The target is a bacterial DUF3781 domain-containing protein, or possibly one domain of it: MEHLLKAIIMERLCYTQLVYDRINRKLGLHLSPQEIESFVSDIIKCTDEAHILKKGKNYYISNGTVHIRITINSATYRVITVDKI

Our starting binder is a nanobody, numbered sequentially along its chain: QVQLQESGGGLVAAGGSLRLSCAASGNLSSFFAVGWYRQAPGKERELVASILIGGSPKYADSVKGRFTISRDNAKNTVYLAMASLKPEDTAVYYCAAMRLRRGIGSLSDPDAYDYWGQGTQVTVSS

Computed backbone of the complex, before any changes:
């Protein structure tokens, strides 16, 4: 079950127009929208499914190697935010 | 402590090809990005190509279509395949690696990279 969750997330992952500026601000980066989508996808691919937590309406995808958590709405698969951890 | 070591530079005729290697002493998967920079005499260092943790590449416009960056995690090595080389590609090529734990600006900002190799010379003759 959980070993298929990343495939579903990667297939359905989507972005709103405003999230790109939020991600750049939160991480101190200056990436284009395309670069942001690539790096978010890369982090999810490199994150063990054991570190994906569903809590409330969201998936929290935590990668301890690069110290980032990605928050995704579990119904729409929209990226909500990222945080340094 | 992480060390980066470039190899594969040399003298090549215009139109030729080279492949640069960047061997890392640490775990390559712990870096957010690994990049190749180049510096010609009298010029500032410029980003040539970078590769993100999951394999996503980025290229400078001047090399797009001619250069390919790739990584081999088993060998802990990043490669830069250079084809259709031009005299303007003559420079010292540096491998650099970036961690996200420190606040940083841009993939194109050399100050964002924590670790640097010693460089390898590429000379393209006309």
């Amino acid at each position: 079950m959980e070993h298929l969750l990343k495939a579903i997330i990667m297939e359905r992952l989507c972005y709103t127009q405003l999230v790109y500026d939020r991600i750049n601000r939160k991480l101190g980066l200056h990436l284009s929208p395309q670069e942001i989508e690539s790096f978010v996808s890369d982090i999810i691919k490199c994150t063990d499914e054991a570190h994906i937590l569903k809590k409330g309406k969201n998936y929290y995808i935590s990668n301890g190697t690069v110290h980032i958590r990605i928050t995704i709405n579990s119904a729409t698969y929209r990226v909500i935010t990222v945080d340094k951890i | 402590q992480v060390q980066l070591q470039e190899s594969g530079g040399g003298l090549v005729a215009a139109g030729g090809s080279l492949r640069l290697s960047c061997a890392a002493s640490g775990n390559l998967s712990s870096f957010f990005a690994v990049g190749w920079y180049r510096q010609a005499p009298g010029k500032e260092r410029e980003l040539v190509a970078s590769i993100l943790i999951g394999g996503s590449p980025k290229y400078a416009d001047s090399v797009k279509g001619r250069f390919t960056i790739s990584r081999d995690n088993a060998k802990n090595t990043v490669y830069l395949a250079m084809a259709s080389l031009k005299p303007e590609d003559t420079a010292v090529y540096y491998c650099a690696a970036m961690r996200l734990r420190r606040g940083i600006g841009s993939l194109s900002d050399p100050d964002a990279y924590d670790y640097w190799g010693q460089g390898t010379q590429v000379t393209v003759s006309s």

The site we will look at is mostly helix and loop. On the target's helices sit L27, E35, S38, F39, D42, I43, K45 and C46. Its loops contribute G28 through L31, T65 and V66, and its strands add I68 and K84.

Every structure and outcome here is computed, and none has been confirmed at the bench. Each mutation is made on the binder and compared with the best design so far, which I call the reference. At first that is the starting nanobody, which the model cannot place on the target with confidence.

We begin in CDR2 with L52V, at a leucine with no dependable contacts. Predicted affinity is diminished versus the reference. Valine is shorter and branches closer to the backbone, but the placement remains uncertain, so contacts cannot explain the loss.

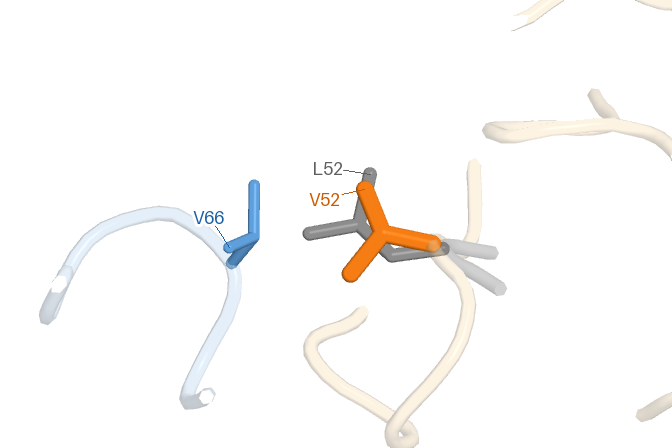
L52V near target V66, with the old binder laid onto the new pose; in close-ups the old side chain is gray, the new one orange and target residues blue. In every panel, a dashed line is a polar contact in that particular model; the text goes by what most predictions agree on, which may be fewer bonds.

The next trial, G54H, puts a ring on a CDR2 glycine that has no known partner. According to the model, it decreases binding to the target. No trustworthy interface appears. Glycine can adopt backbone angles that other residues find costly, and the loop may need that freedom.

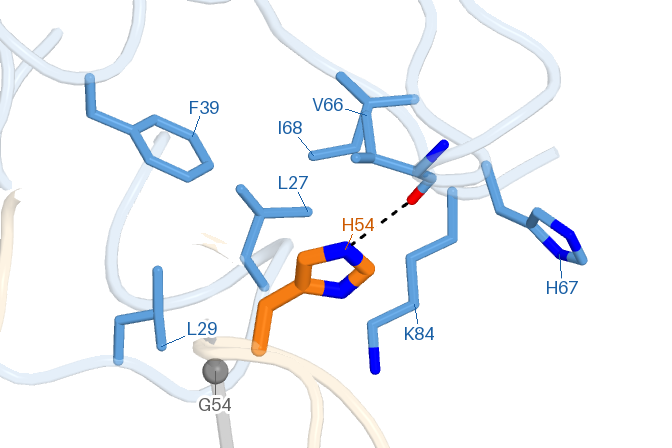
G54H, overlaid on the new pose, among target residues including L27, F39, V66 and I68.

S56G removes the side chain from a nearby serine, also without an established contact. This variant is predicted to bind the target worse. Its position is still unresolved, so I can only suggest that losing the hydroxyl, or loosening the loop, is unhelpful.

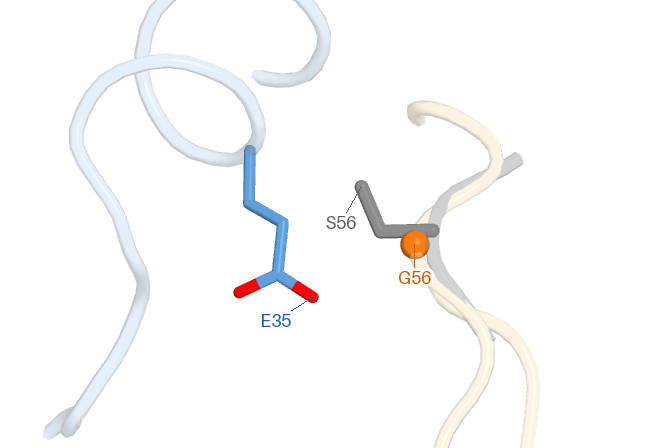
S56G, overlaid on the new pose, with target E35.

Over in CDR3, R101G strips away an arginine whose partners are unknown. The mutation is computed to be binding-neutral. The glycine grazes target L27 and K84, apparently too lightly to matter, and the reference stays as it is.

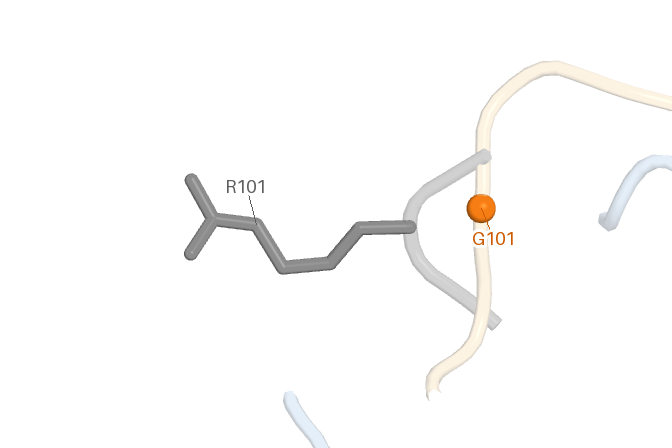
R101G, overlaid on the new pose, with no target residue close enough to draw.

L52D returns to the unplaced CDR2 leucine and gives it a negative charge. When we examine predicted binding, the result is a loss relative to the reference. Again there is no reliable complex. Aspartate and valine both give up some of leucine's hydrophobic surface, which may be the common cost.

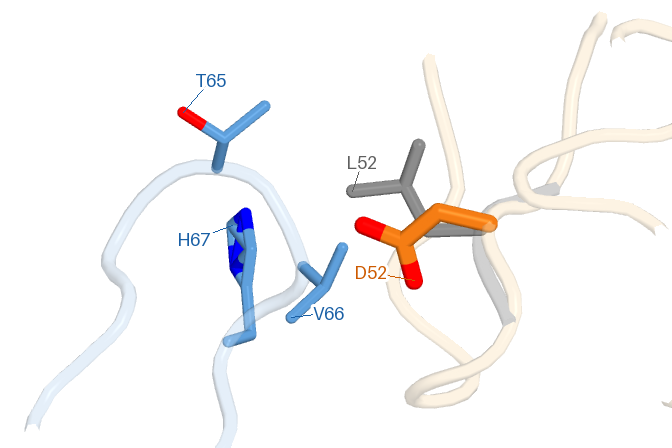
L52D, overlaid on the new pose, beside target T65, V66 and H67.

As for R101V, which swaps the unpartnered arginine for a small branched residue, the binder ends up binding worse in the prediction. There are no firm contacts to consult. Since glycine is tolerated here, lost charge alone is an unlikely explanation; valine's branching may constrain the loop.

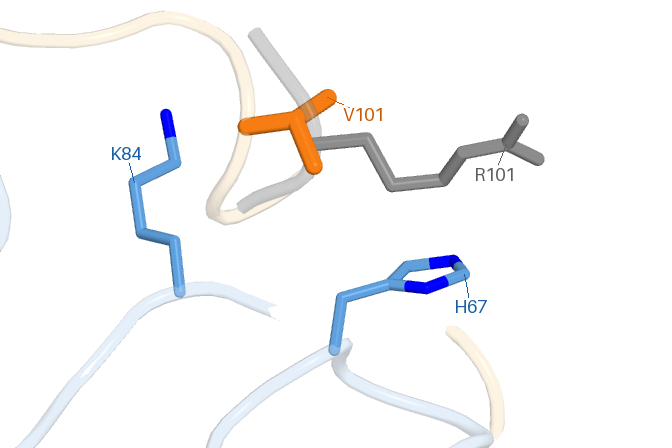
R101V with target H67 and K84.

G55K puts a long, positive side chain on another CDR2 glycine with no assigned contact. Its modelled affinity falls below the reference's. The binder still finds no settled position, though the result echoes G54H and hints that this turn favors glycines.

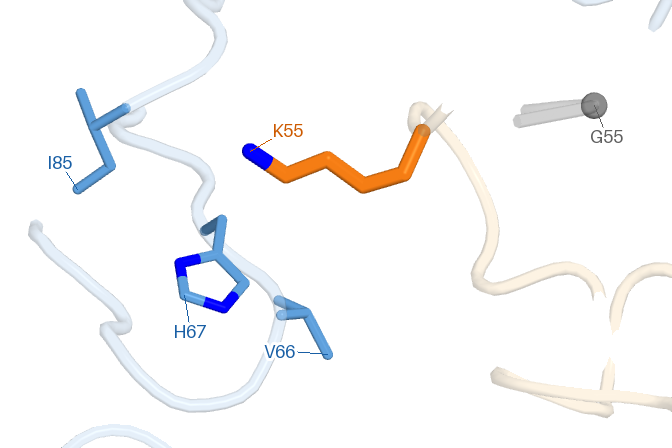
G55K, overlaid on the new pose, near target V66, H67 and I85.

L52R tries a positive charge at the leucine, whose partners remain undefined. According to the model, this decreases binding, and the docking stays uncertain. Leucine has now outperformed a smaller hydrophobe and both charges, so its particular size and nonpolar character may both count.

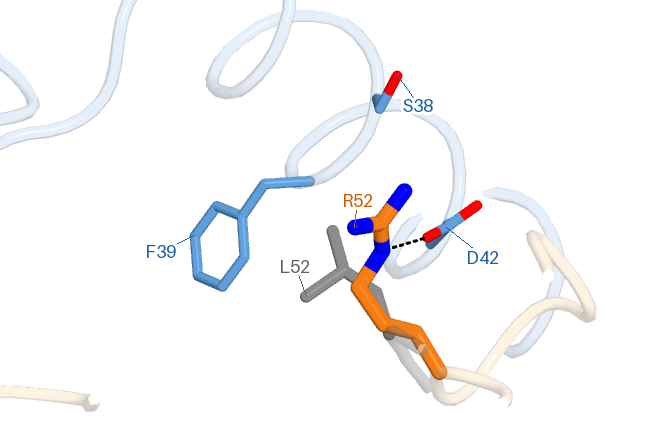
L52R with target S38, F39 and D42.

Back in CDR3, I104S makes a small polar residue of an isoleucine with no secure contact. The variant is expected to bind about as well as the reference. No clear interface emerges, and we keep the isoleucine.

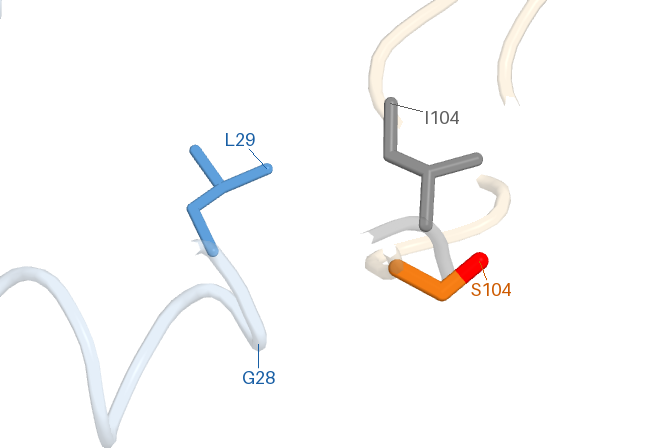
I104S beside target G28 and L29.

I104Y gives that same unanchored position a large aromatic ring. It is binding-neutral in the prediction, and the placement is still doubtful. With small and large replacements both tolerated, this side chain seems to matter little in the starting design.

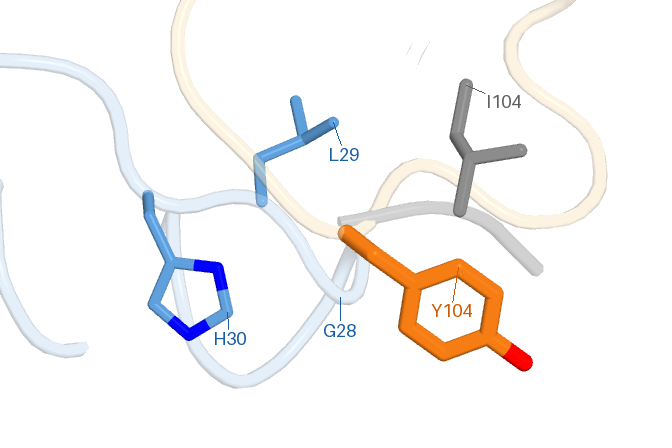
I104Y beside target G28, L29 and H30.

Next door, G105P replaces a flexible glycine, again without known contacts, with proline. Predicted binding shows a loss relative to the reference. No convincing pose results. Proline restricts the backbone and removes its amide hydrogen, either of which might disturb CDR3.

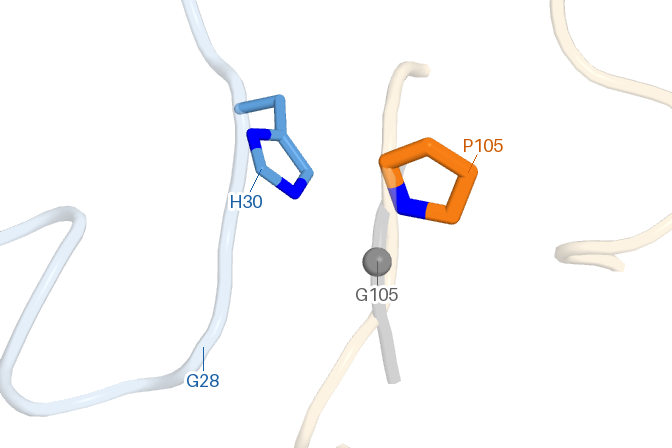
G105P with target G28 and H30.

As for S56D, which trades the unplaced serine's hydroxyl for a carboxylate, the binder ends up binding worse by the model's estimate. We still have no interface to read. Like glycine, aspartate lacks a side-chain hydrogen-bond donor, which may be what this position needs.

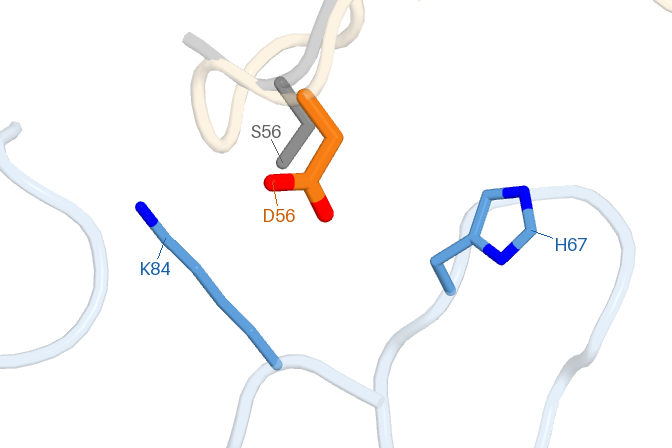
S56D, overlaid on the new pose, with target H67 and K84.

G105K puts lysine on the CDR3 glycine that has no defined partner. Predicted affinity is greatly improved over the reference. The binder now has a credible pose, with K105 resting against target H30. Lysine's long hydrocarbon stem can lie along a histidine ring while its charged tip stays in water. That may anchor the loop in a way glycine and proline cannot, although one contact need not explain the whole gain. G105K is carried forward as the new reference.

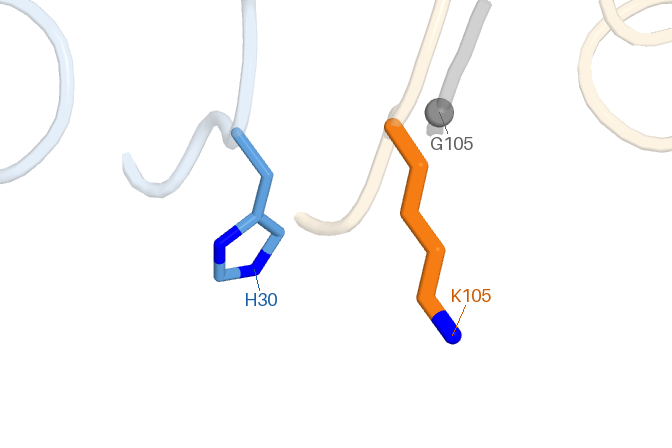
G105K, overlaid on the new pose, with target H30.

The next trial is S56T. In this reference, the serine hydrogen-bonds to target D42 through both backbone and side chain. According to the model, the mutation increases binding. Threonine keeps those bonds, presses against D42 and adds a hydrogen bond to target K45. Elsewhere, binder L52 picks up target F39, while binder L100 shifts from F39 to target I68.

The likely benefit is that threonine preserves the hydroxyl and adds a methyl group for packing. The pose also offers a reading of the earlier losses here: glycine has no hydroxyl to offer D42, and aspartate would repel it. T56 joins K105 in the reference.

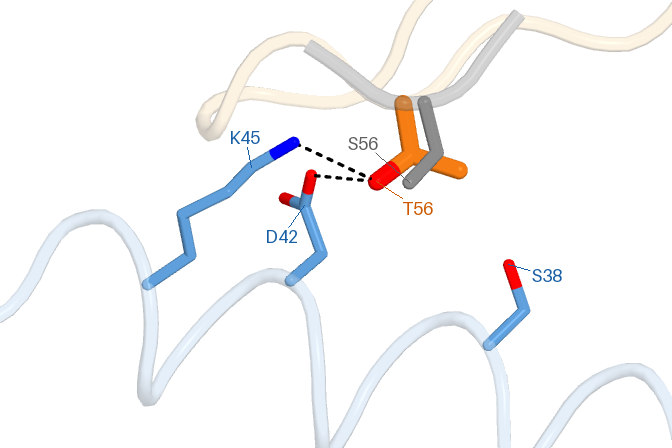
S56T with target S38, D42 and K45.

R99E reverses the charge of a CDR3 arginine that makes no persistent contact with the target. The variant is predicted to bind about as well as the reference. Glutamate finds no lasting partner either, which probably explains the indifference, and R99 stays.

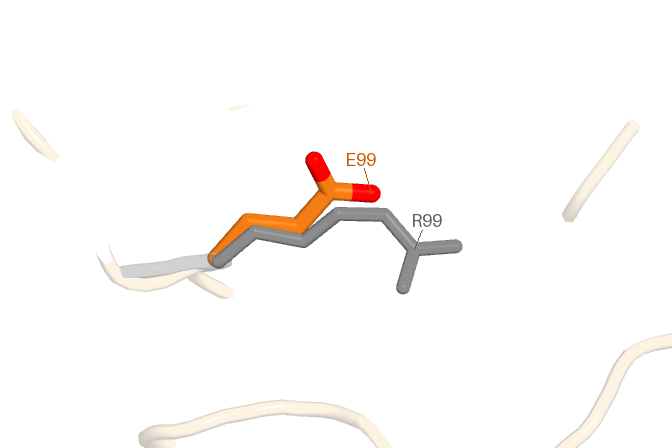
R99E, with no target residue near enough to be shown.

G55S adds a small side chain to a glycine whose backbone now hydrogen-bonds to target D42. This is a predicted loss for binding. The bond disappears, and serine only brushes D42. Binder L52 loses target F39, and binder L100 moves from target I68 back to F39. With both serine and lysine unfavorable here, I infer that the turn needs glycine to present its backbone to the aspartate. We keep G55.

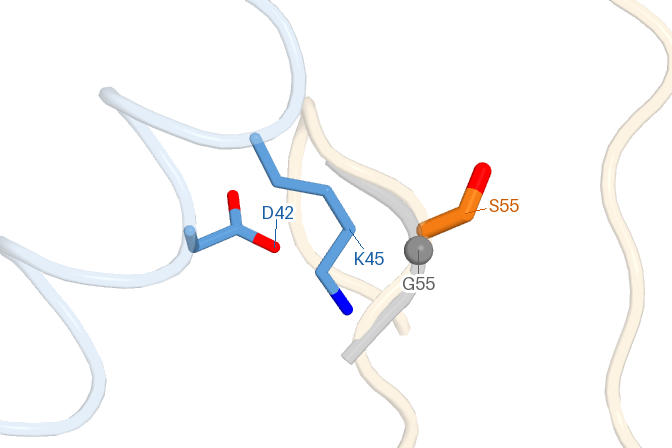
G55S with target D42 and K45.

In CDR1, F32L changes a phenylalanine that lies against target F39 and I43. Examining predicted binding, we find a gain over the reference. Leucine keeps F39 but lets go of I43. Binder I53 now packs against target D42 and I43, giving up its backbone hydrogen bond to D42 and its contact with target T65. Binder L100 regains F39, while binder L52 leaves it.

So the mutated residue touches less, yet the design is favored. A smaller hydrophobe plausibly leaves room for its neighbors to settle against the helix. L32 is carried into the reference.

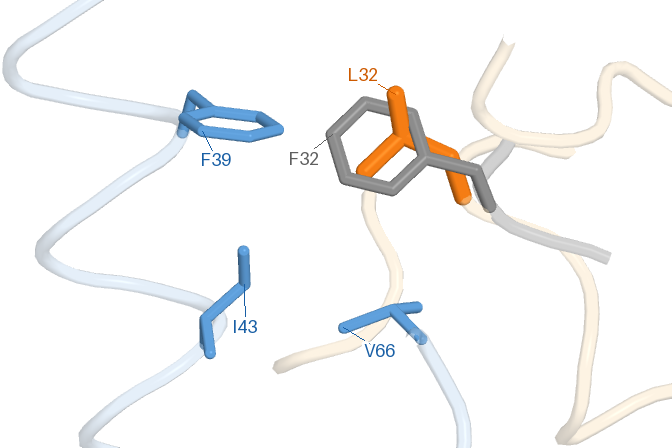
F32L with target F39, I43 and V66.

T56S restores serine where threonine hydrogen-bonds to target D42 through backbone and side chain; the bond to target K45 is not seen in this reference. The binder ends up with about the same predicted binding as before. Serine makes the same bonds to D42. This suggests that the hydroxyl is the important feature, and that threonine's earlier advantage depends on its surroundings, which now include L32. The reference keeps T56.

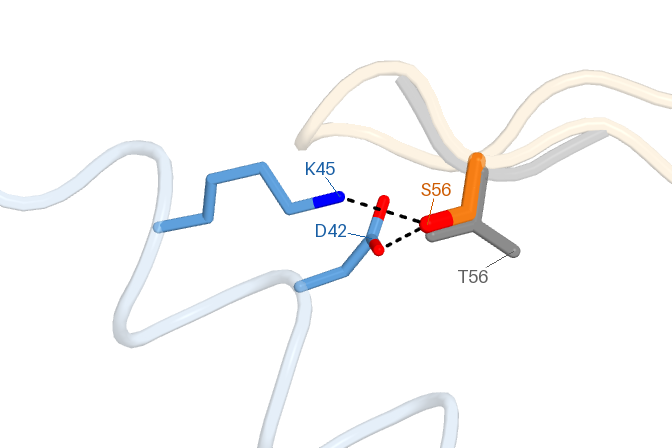
T56S with target D42 and K45.

The best design overall carries F32L, S56T and G105K. It has a confidently modelled interface and is predicted to bind far better than the start: QVQLQESGGGLVAAGGSLRLSCAASGNLSSFLAVGWYRQAPGKERELVASILIGGTPKYADSVKGRFTISRDNAKNTVYLAMASLKPEDTAVYYCAAMRLRRGIKSLSDPDAYDYWGQGTQVTVSS

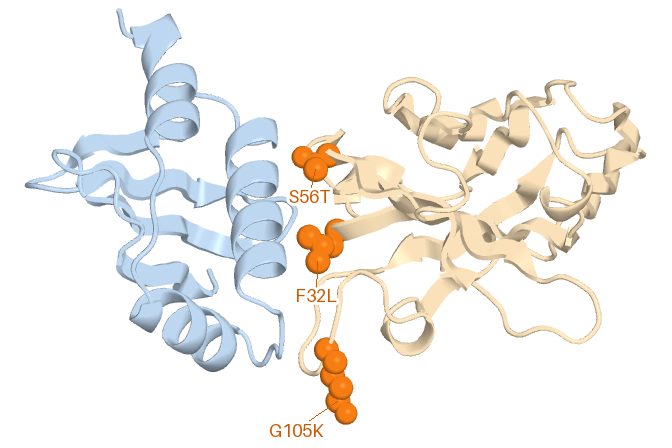
The whole final complex, with the target pale blue, the binder pale orange and the side chains that differ from the start as orange spheres.

So what does this target want? The predictions favor a CDR2 turn that surrounds target D42 with hydrogen bonds from the backbones of binder G54, G55 and T56, plus a hydroxyl at position 56, from threonine or serine. Around that polar center they favor aliphatic side chains. Binder L52 meets target S38 and D42, binder I53 covers target D42, I43 and C46, and binder L32 and L100 share target F39, with L100 also reaching target L29 and I68.

CDR3 holds the other side. Binder G103 and I104 pair backbone to backbone with target G28 and H30, which may be why the side chain at 104 seems forgiving. Lysine at 105, the source of the largest predicted gain, lies against H30. Binder S106 and the backbone of L107 hydrogen-bond to target E35, and L107 also packs against it and target L31. Binder R102 touches target G28 but sits near the like charge of target K84, a possible liability that remains untested.

The predictions argue against side chains at binder positions 54 and 55, glycine or aspartate at 56, a shorter or charged residue at 52, valine at 101 and proline at 105, though most of that evidence comes from designs with uncertain poses. They see little to gain from reversing the charge at 99, and at 32 they prefer leucine to the bulkier phenylalanine.